Engineer: The target is a DUF1805 domain-containing protein from a Candidatus Bathyarchaeota archaeon: MFEIDKFHIKGKSFQGVKVTLPDLPPLILIKGDRGFVMCGYLNLEVAEKLEATAAIVSGVNNFDDVLNAKIKSATTKANELGLEPGKVVKEVIENLNY

The starting binder is an antibody Fv: VH: EVKLVESGGGLVKLGGSLKLSCAASGFTISDYSMSWVRQTPEKRLELVAAIFRIEGRTYYPDTVKGLFTISRDNAKNTLYLQMSRLKSEDTALYYCTRDAKIGTARRAIEYWGQGTSVTVSS VL: DIVLTQSTSSLSASLGDRVTITCRASQDIIKYLSWYQQRPDGTVKLLIYYASKLQSGVPSRFSGSGSGTDYSLTITNLEQEDIATYFCQQGFVYPRYTFGGGTKLEIK

Where do they meet?

Analyst: The site spans target helix residues L44 to K49 and T76 to L81, the K72 to A74 strand, and loop residues including R34, E51, E84 and P85. Heavy-chain CDR-H2 gathers around target E80, CDR-H3 reaches E48 and T76, and light-chain CDR-L3 covers S73 and N79 through P85. Numbering runs sequentially along each chain. All structures and binding effects here are inferred by computation, not observed.

Engineer: Taking the best design so far as the template each time, what does light-chain P95S do?

Analyst: It is favored by the calculation and becomes the template. Proline has no lasting contact, whereas serine's hydroxyl hydrogen-bonds to target E84. Removing the ring may also let the loop resettle. Heavy-chain S33 gains a hydrogen bond to target E80, while light-chain Y32 trades its bond to E48 for contact with L44.

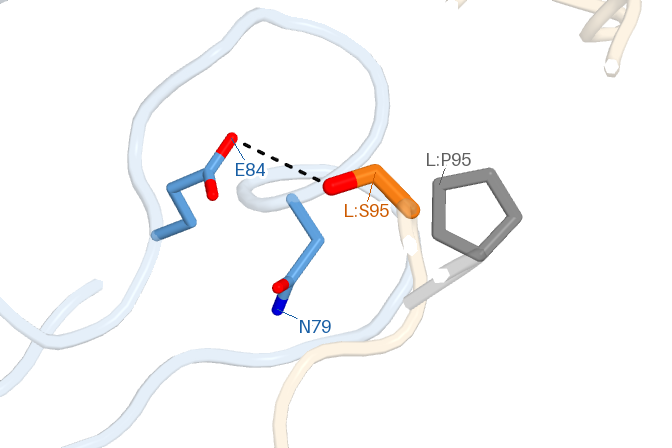
Light-chain P95S beside target N79 and E84, with the old side chain gray, the new one orange and target residues blue. Only one of the repeated predictions is pictured each time, with dashes for its possible hydrogen bonds; a bond that most other predictions lack is treated as absent in the text.

Engineer: And light-chain Y97F?

Analyst: The calculation favors it, so it is carried forward. The replacement removes only a hydroxyl, and neither ring holds a contact with the target, so the contacts leave the gain unexplained.

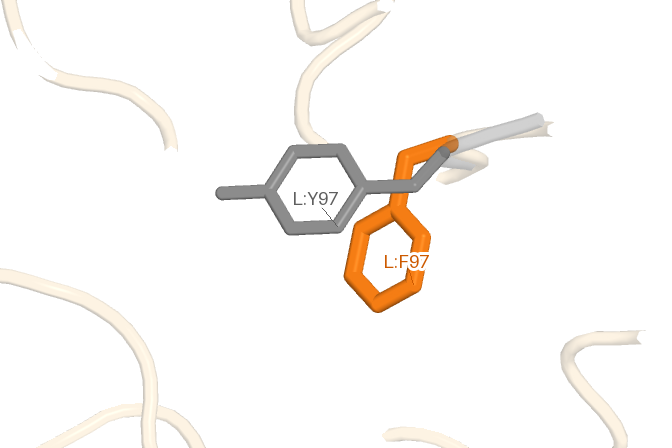
Light-chain Y97F, with no target residue near enough to draw.

Engineer: What about heavy-chain G103P with light-chain V93R?

Analyst: This mutant is strongly disfavored. Proline rests against target E48 and E51, which glycine only grazes, and adds a backbone hydrogen bond to T76. Arginine, however, gives up valine's fit against target E84 and P85, and heavy-chain S33 and F52 lose hold of E80. Either replacement could be responsible.

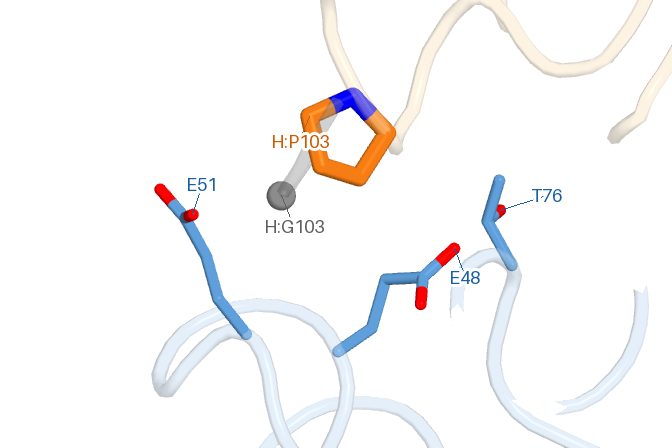
Heavy-chain G103P with target E48, E51 and T76.

Engineer: How does light-chain F92E fare?

Analyst: The calculation disfavors it heavily. Phenylalanine lies against target P85, a natural nonpolar partner for an aromatic ring. With glutamate, the complex has no reliable predicted arrangement, so its new contacts cannot be described.

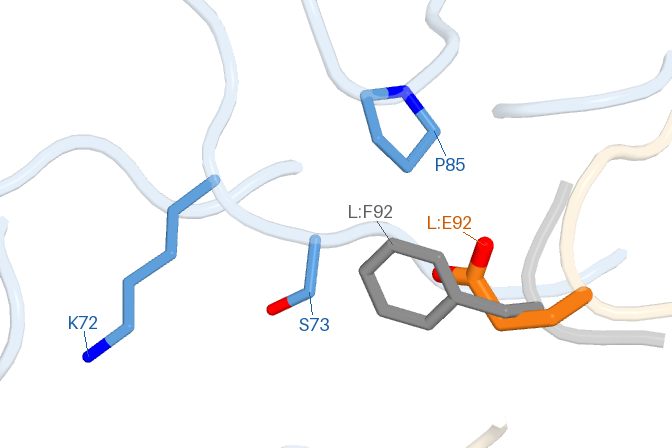
Light-chain F92E with target K72, S73 and P85.

Engineer: Suppose the heavy chain takes S33D/I54M.

Analyst: That is disfavored by a wide margin. Serine's hydrogen bond to target E80 gives way to an aspartate pressed against the same negative charge. Methionine keeps isoleucine's contact with target L81 but shifts from K77 to E80. Repulsion is a plausible cause, though the pair does not isolate it.

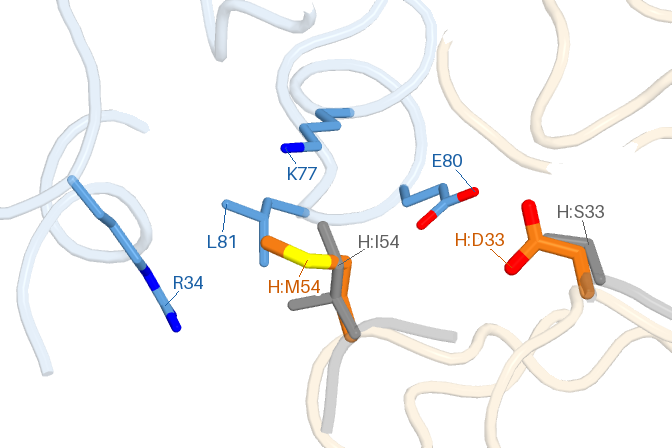
Heavy-chain S33D/I54M with target R34, K77, E80 and L81.

Engineer: What comes of heavy-chain A105V/R106K?

Analyst: The calculation favors the pair, and both join the template. The bulkier valine reaches target E45, which alanine does not, while neither arginine nor lysine at 106 stays in touch with the target. Heavy-chain G103 also gains a backbone hydrogen bond to target E48. The added contact may help, but neither replacement can be credited alone.

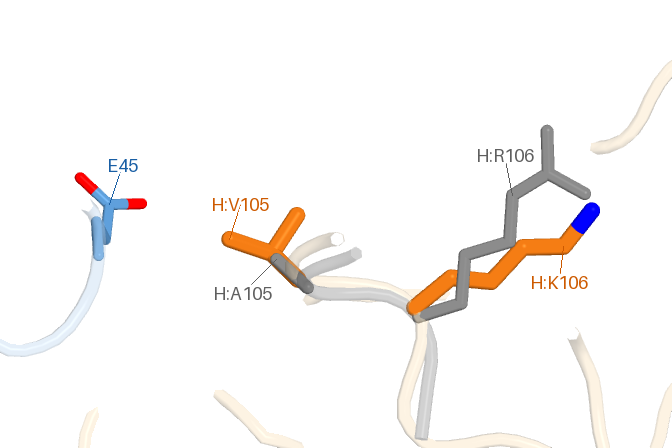
Heavy-chain A105V/R106K with target E45.

Engineer: And light-chain K53S?

Analyst: The calculation is essentially indifferent, and the template stays. Neither lysine nor serine engages the target from this CDR-L2 position, which fits the charge being dispensable.

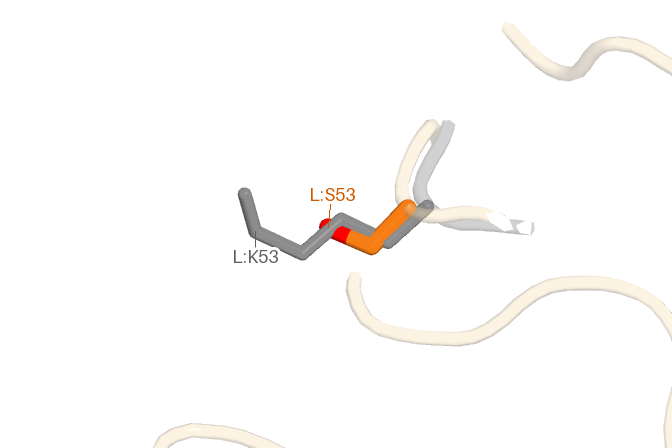
Light-chain K53S, with no target residue within drawing range.

Engineer: What happens with heavy-chain I102L?

Analyst: It comes out about level, so isoleucine remains. Both isomers nestle against target E51, T76 and K77. Heavy-chain G103 loses its bond to target E48 and light-chain S95 its contact with N79, without evident cost.

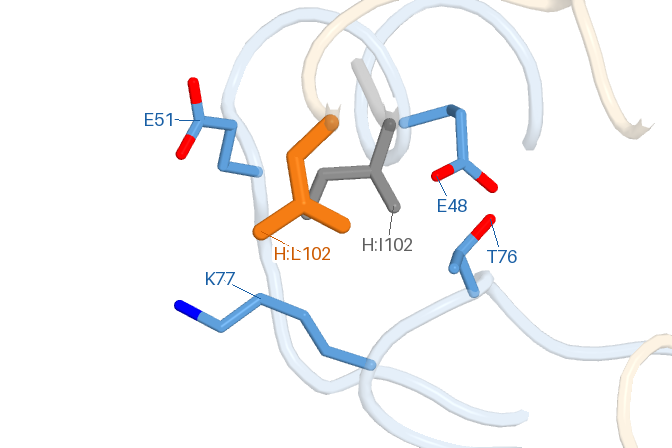
Heavy-chain I102L with target E48, E51, T76 and K77.

Engineer: What about light-chain V93R by itself?

Analyst: It is strongly disfavored by the calculation. Valine fits against target E84 and P85, while arginine keeps only P85 and forms no salt bridge with the glutamate. Light-chain R96 also ends up near target K87, a like charge. I infer that a compact, uncharged side chain suits this spot. This replacement could account for the earlier pair's result, leaving the effect of heavy-chain G103P unknown.

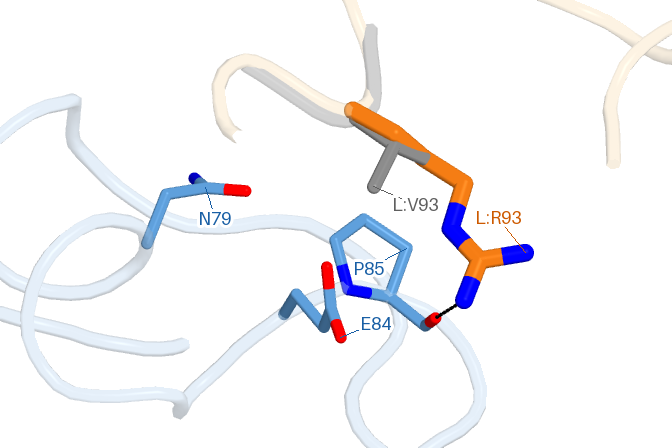
Light-chain V93R with target N79, E84 and P85.

Engineer: And heavy-chain I102G, removing that side chain?

Analyst: It is neither favored nor disfavored to any real degree, and the template is unchanged. Isoleucine's contacts with target E51, T76 and K77 give way to a light brush against E48 and T76. Heavy-chain R53 and I54 gain backbone hydrogen bonds to target E80. These may compensate, or the side chain may simply contribute little.

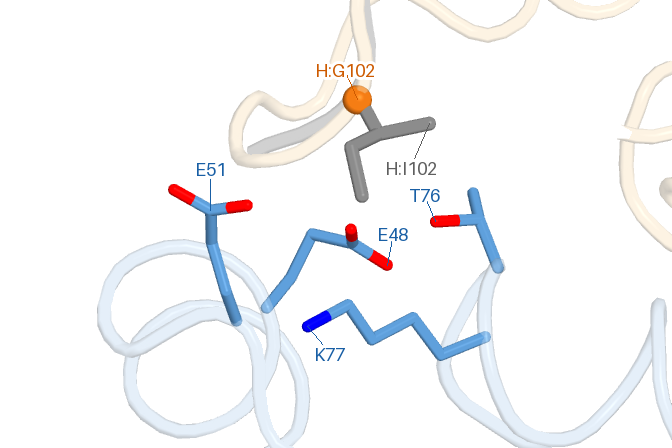
Heavy-chain I102G with target E48, E51, T76 and K77.

Engineer: How does light-chain F92P do?

Analyst: The calculation comes down hard against it. Phenylalanine covers target S73 and P85, whereas proline only skims N79 and P85. Heavy-chain R57 also loses its hydrogen bond to the target's L81 backbone, and new contacts elsewhere do not compensate. Proline is nonpolar too, so ring size or backbone shape probably matters here.

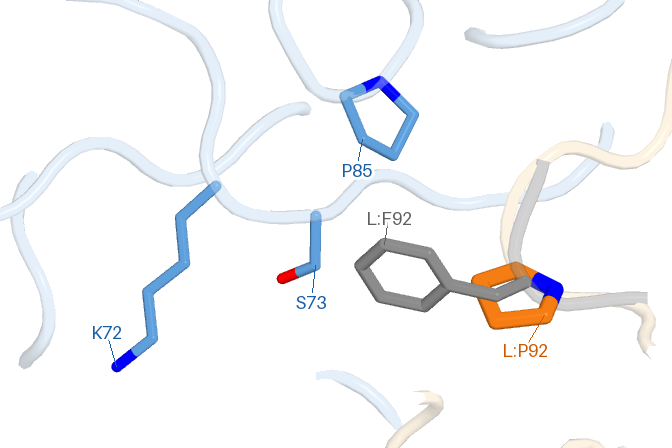
Light-chain F92P with target K72, S73 and P85.

Engineer: What does heavy-chain D99N bring?

Analyst: It is favored and enters the template. Neither residue maintains contact with the target, so the contacts offer no explanation. Shedding a negative charge might suit this glutamate-rich site or alter CDR-H3's shape, but that is conjecture.

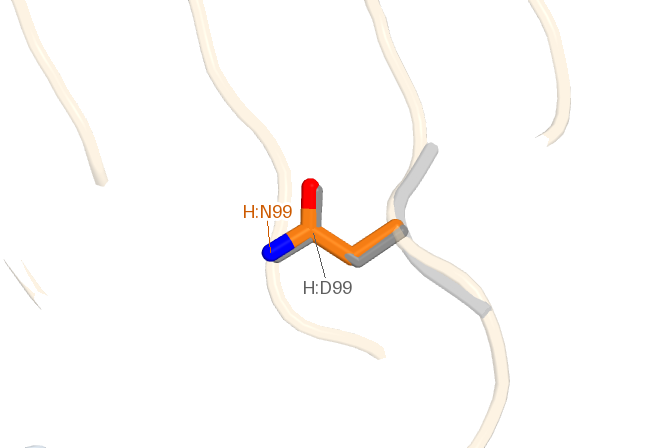
Heavy-chain D99N, with no target residue close enough to show.

Engineer: And light-chain F92E on this template?

Analyst: It is again disfavored, plainly but less severely. Glutamate keeps phenylalanine's contact with target P85 but loses S73, and light-chain Y32 parts from target L44. Together with the proline result, this suggests that the broad aromatic surface is what counts.

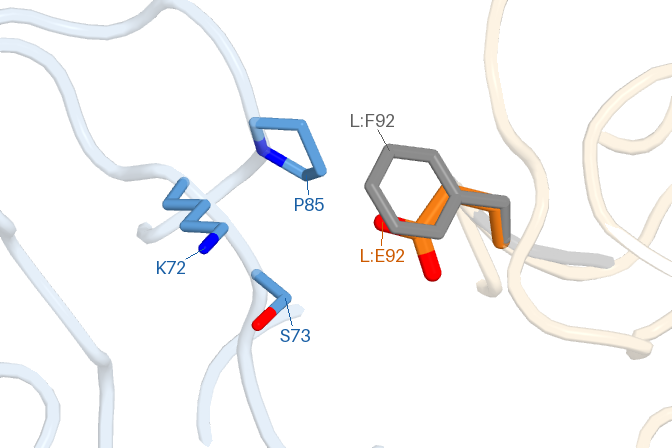
Light-chain F92E against target K72, S73 and P85.

Engineer: What about heavy-chain F52W?

Analyst: The calculation disfavors it. Both rings lie against target E80, but with tryptophan, heavy-chain R53 loses its salt bridge to that residue. Heavy-chain R53 and I54 gain backbone hydrogen bonds to E80 instead. The larger ring seems to rearrange this cluster at the expense of the charge pair.

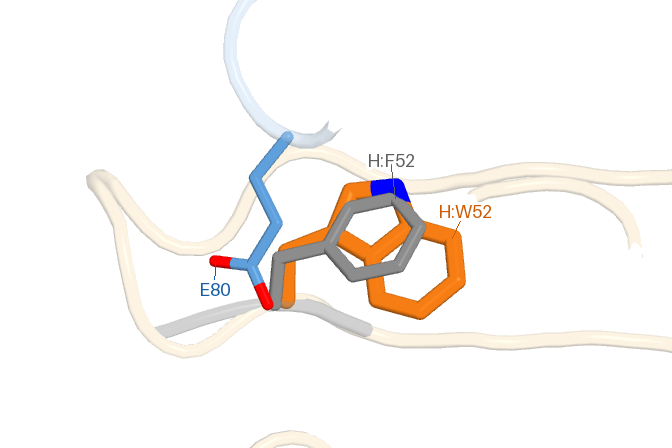
Heavy-chain F52W with target E80.

Engineer: And heavy-chain I102M with light-chain Y50L?

Analyst: That mutant is disfavored. Methionine keeps isoleucine's contacts with target T76 and K77 and extends to E80, while leucine loses tyrosine's faint touch on E45. Heavy-chain R107 gains a salt bridge to target E48, but heavy-chain R53 again trades its E80 salt bridge for backbone bonding. That loss may matter, though neither replacement can be singled out.

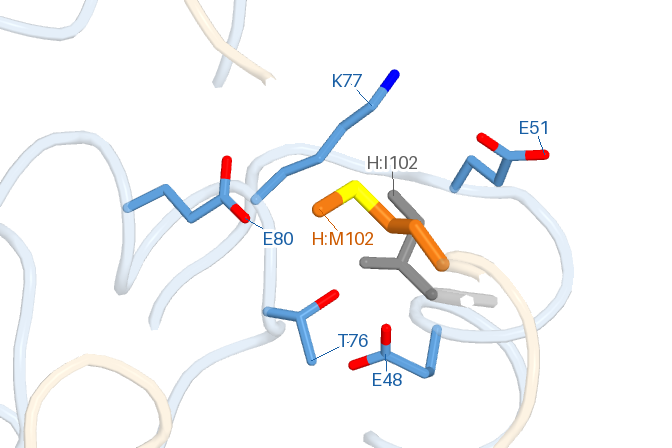
Heavy-chain I102M with target E48, E51, T76, K77 and E80.

Engineer: Which design comes out best overall?

Analyst: The template carrying heavy-chain D99N/A105V/R106K and light-chain P95S/Y97F. The calculation strongly favors it over the start, and its predicted interface is confident.

Its sequence is: VH: EVKLVESGGGLVKLGGSLKLSCAASGFTISDYSMSWVRQTPEKRLELVAAIFRIEGRTYYPDTVKGLFTISRDNAKNTLYLQMSRLKSEDTALYYCTRNAKIGTVKRAIEYWGQGTSVTVSS VL: DIVLTQSTSSLSASLGDRVTITCRASQDIIKYLSWYQQRPDGTVKLLIYYASKLQSGVPSRFSGSGSGTDYSLTITNLEQEDIATYFCQQGFVYSRFTFGGGTKLEIK

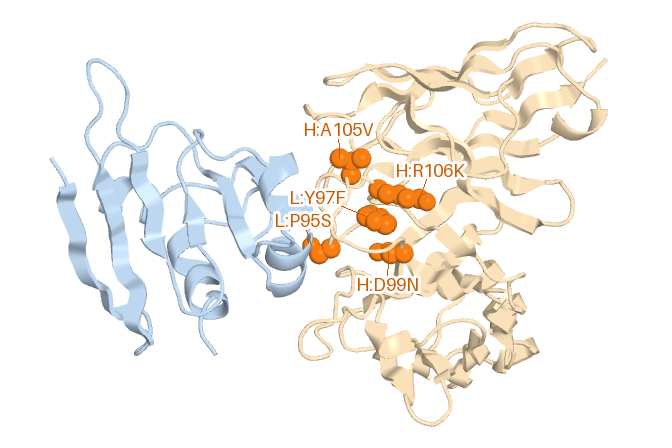
The final complex, with the target pale blue, the binder pale orange and side chains that differ from the start as orange spheres.

Engineer: So what does this target want from a binder?

Analyst: The predictions favor surrounding target E80 with a hydroxyl at heavy-chain 33, phenylalanine at 52 and arginine at 53. Nearby, heavy-chain I54 and R57 hold target L81, and heavy-chain E55 pairs with R34. In CDR-H3, R107 anchors target A74 and T76, and neutral N99 is preferred, as is V105 together with K106.

On the light chain, they favor an aromatic ring at 92 over target S73 and P85, compact valine at 93, and serine at 95 joining R96 at target E84. Light-chain Y94 lies along target T76, N79 and E80, and phenylalanine is preferred at 97 for unclear reasons. Heavy-chain 102 and light-chain 53 look tolerant.

The predictions argue against glutamate or proline at light-chain 92, arginine at light-chain 93, tryptophan at heavy-chain 52 and, less certainly, an acid facing target E80. Extra contacts are not enough for better predicted binding when they displace those already holding the site.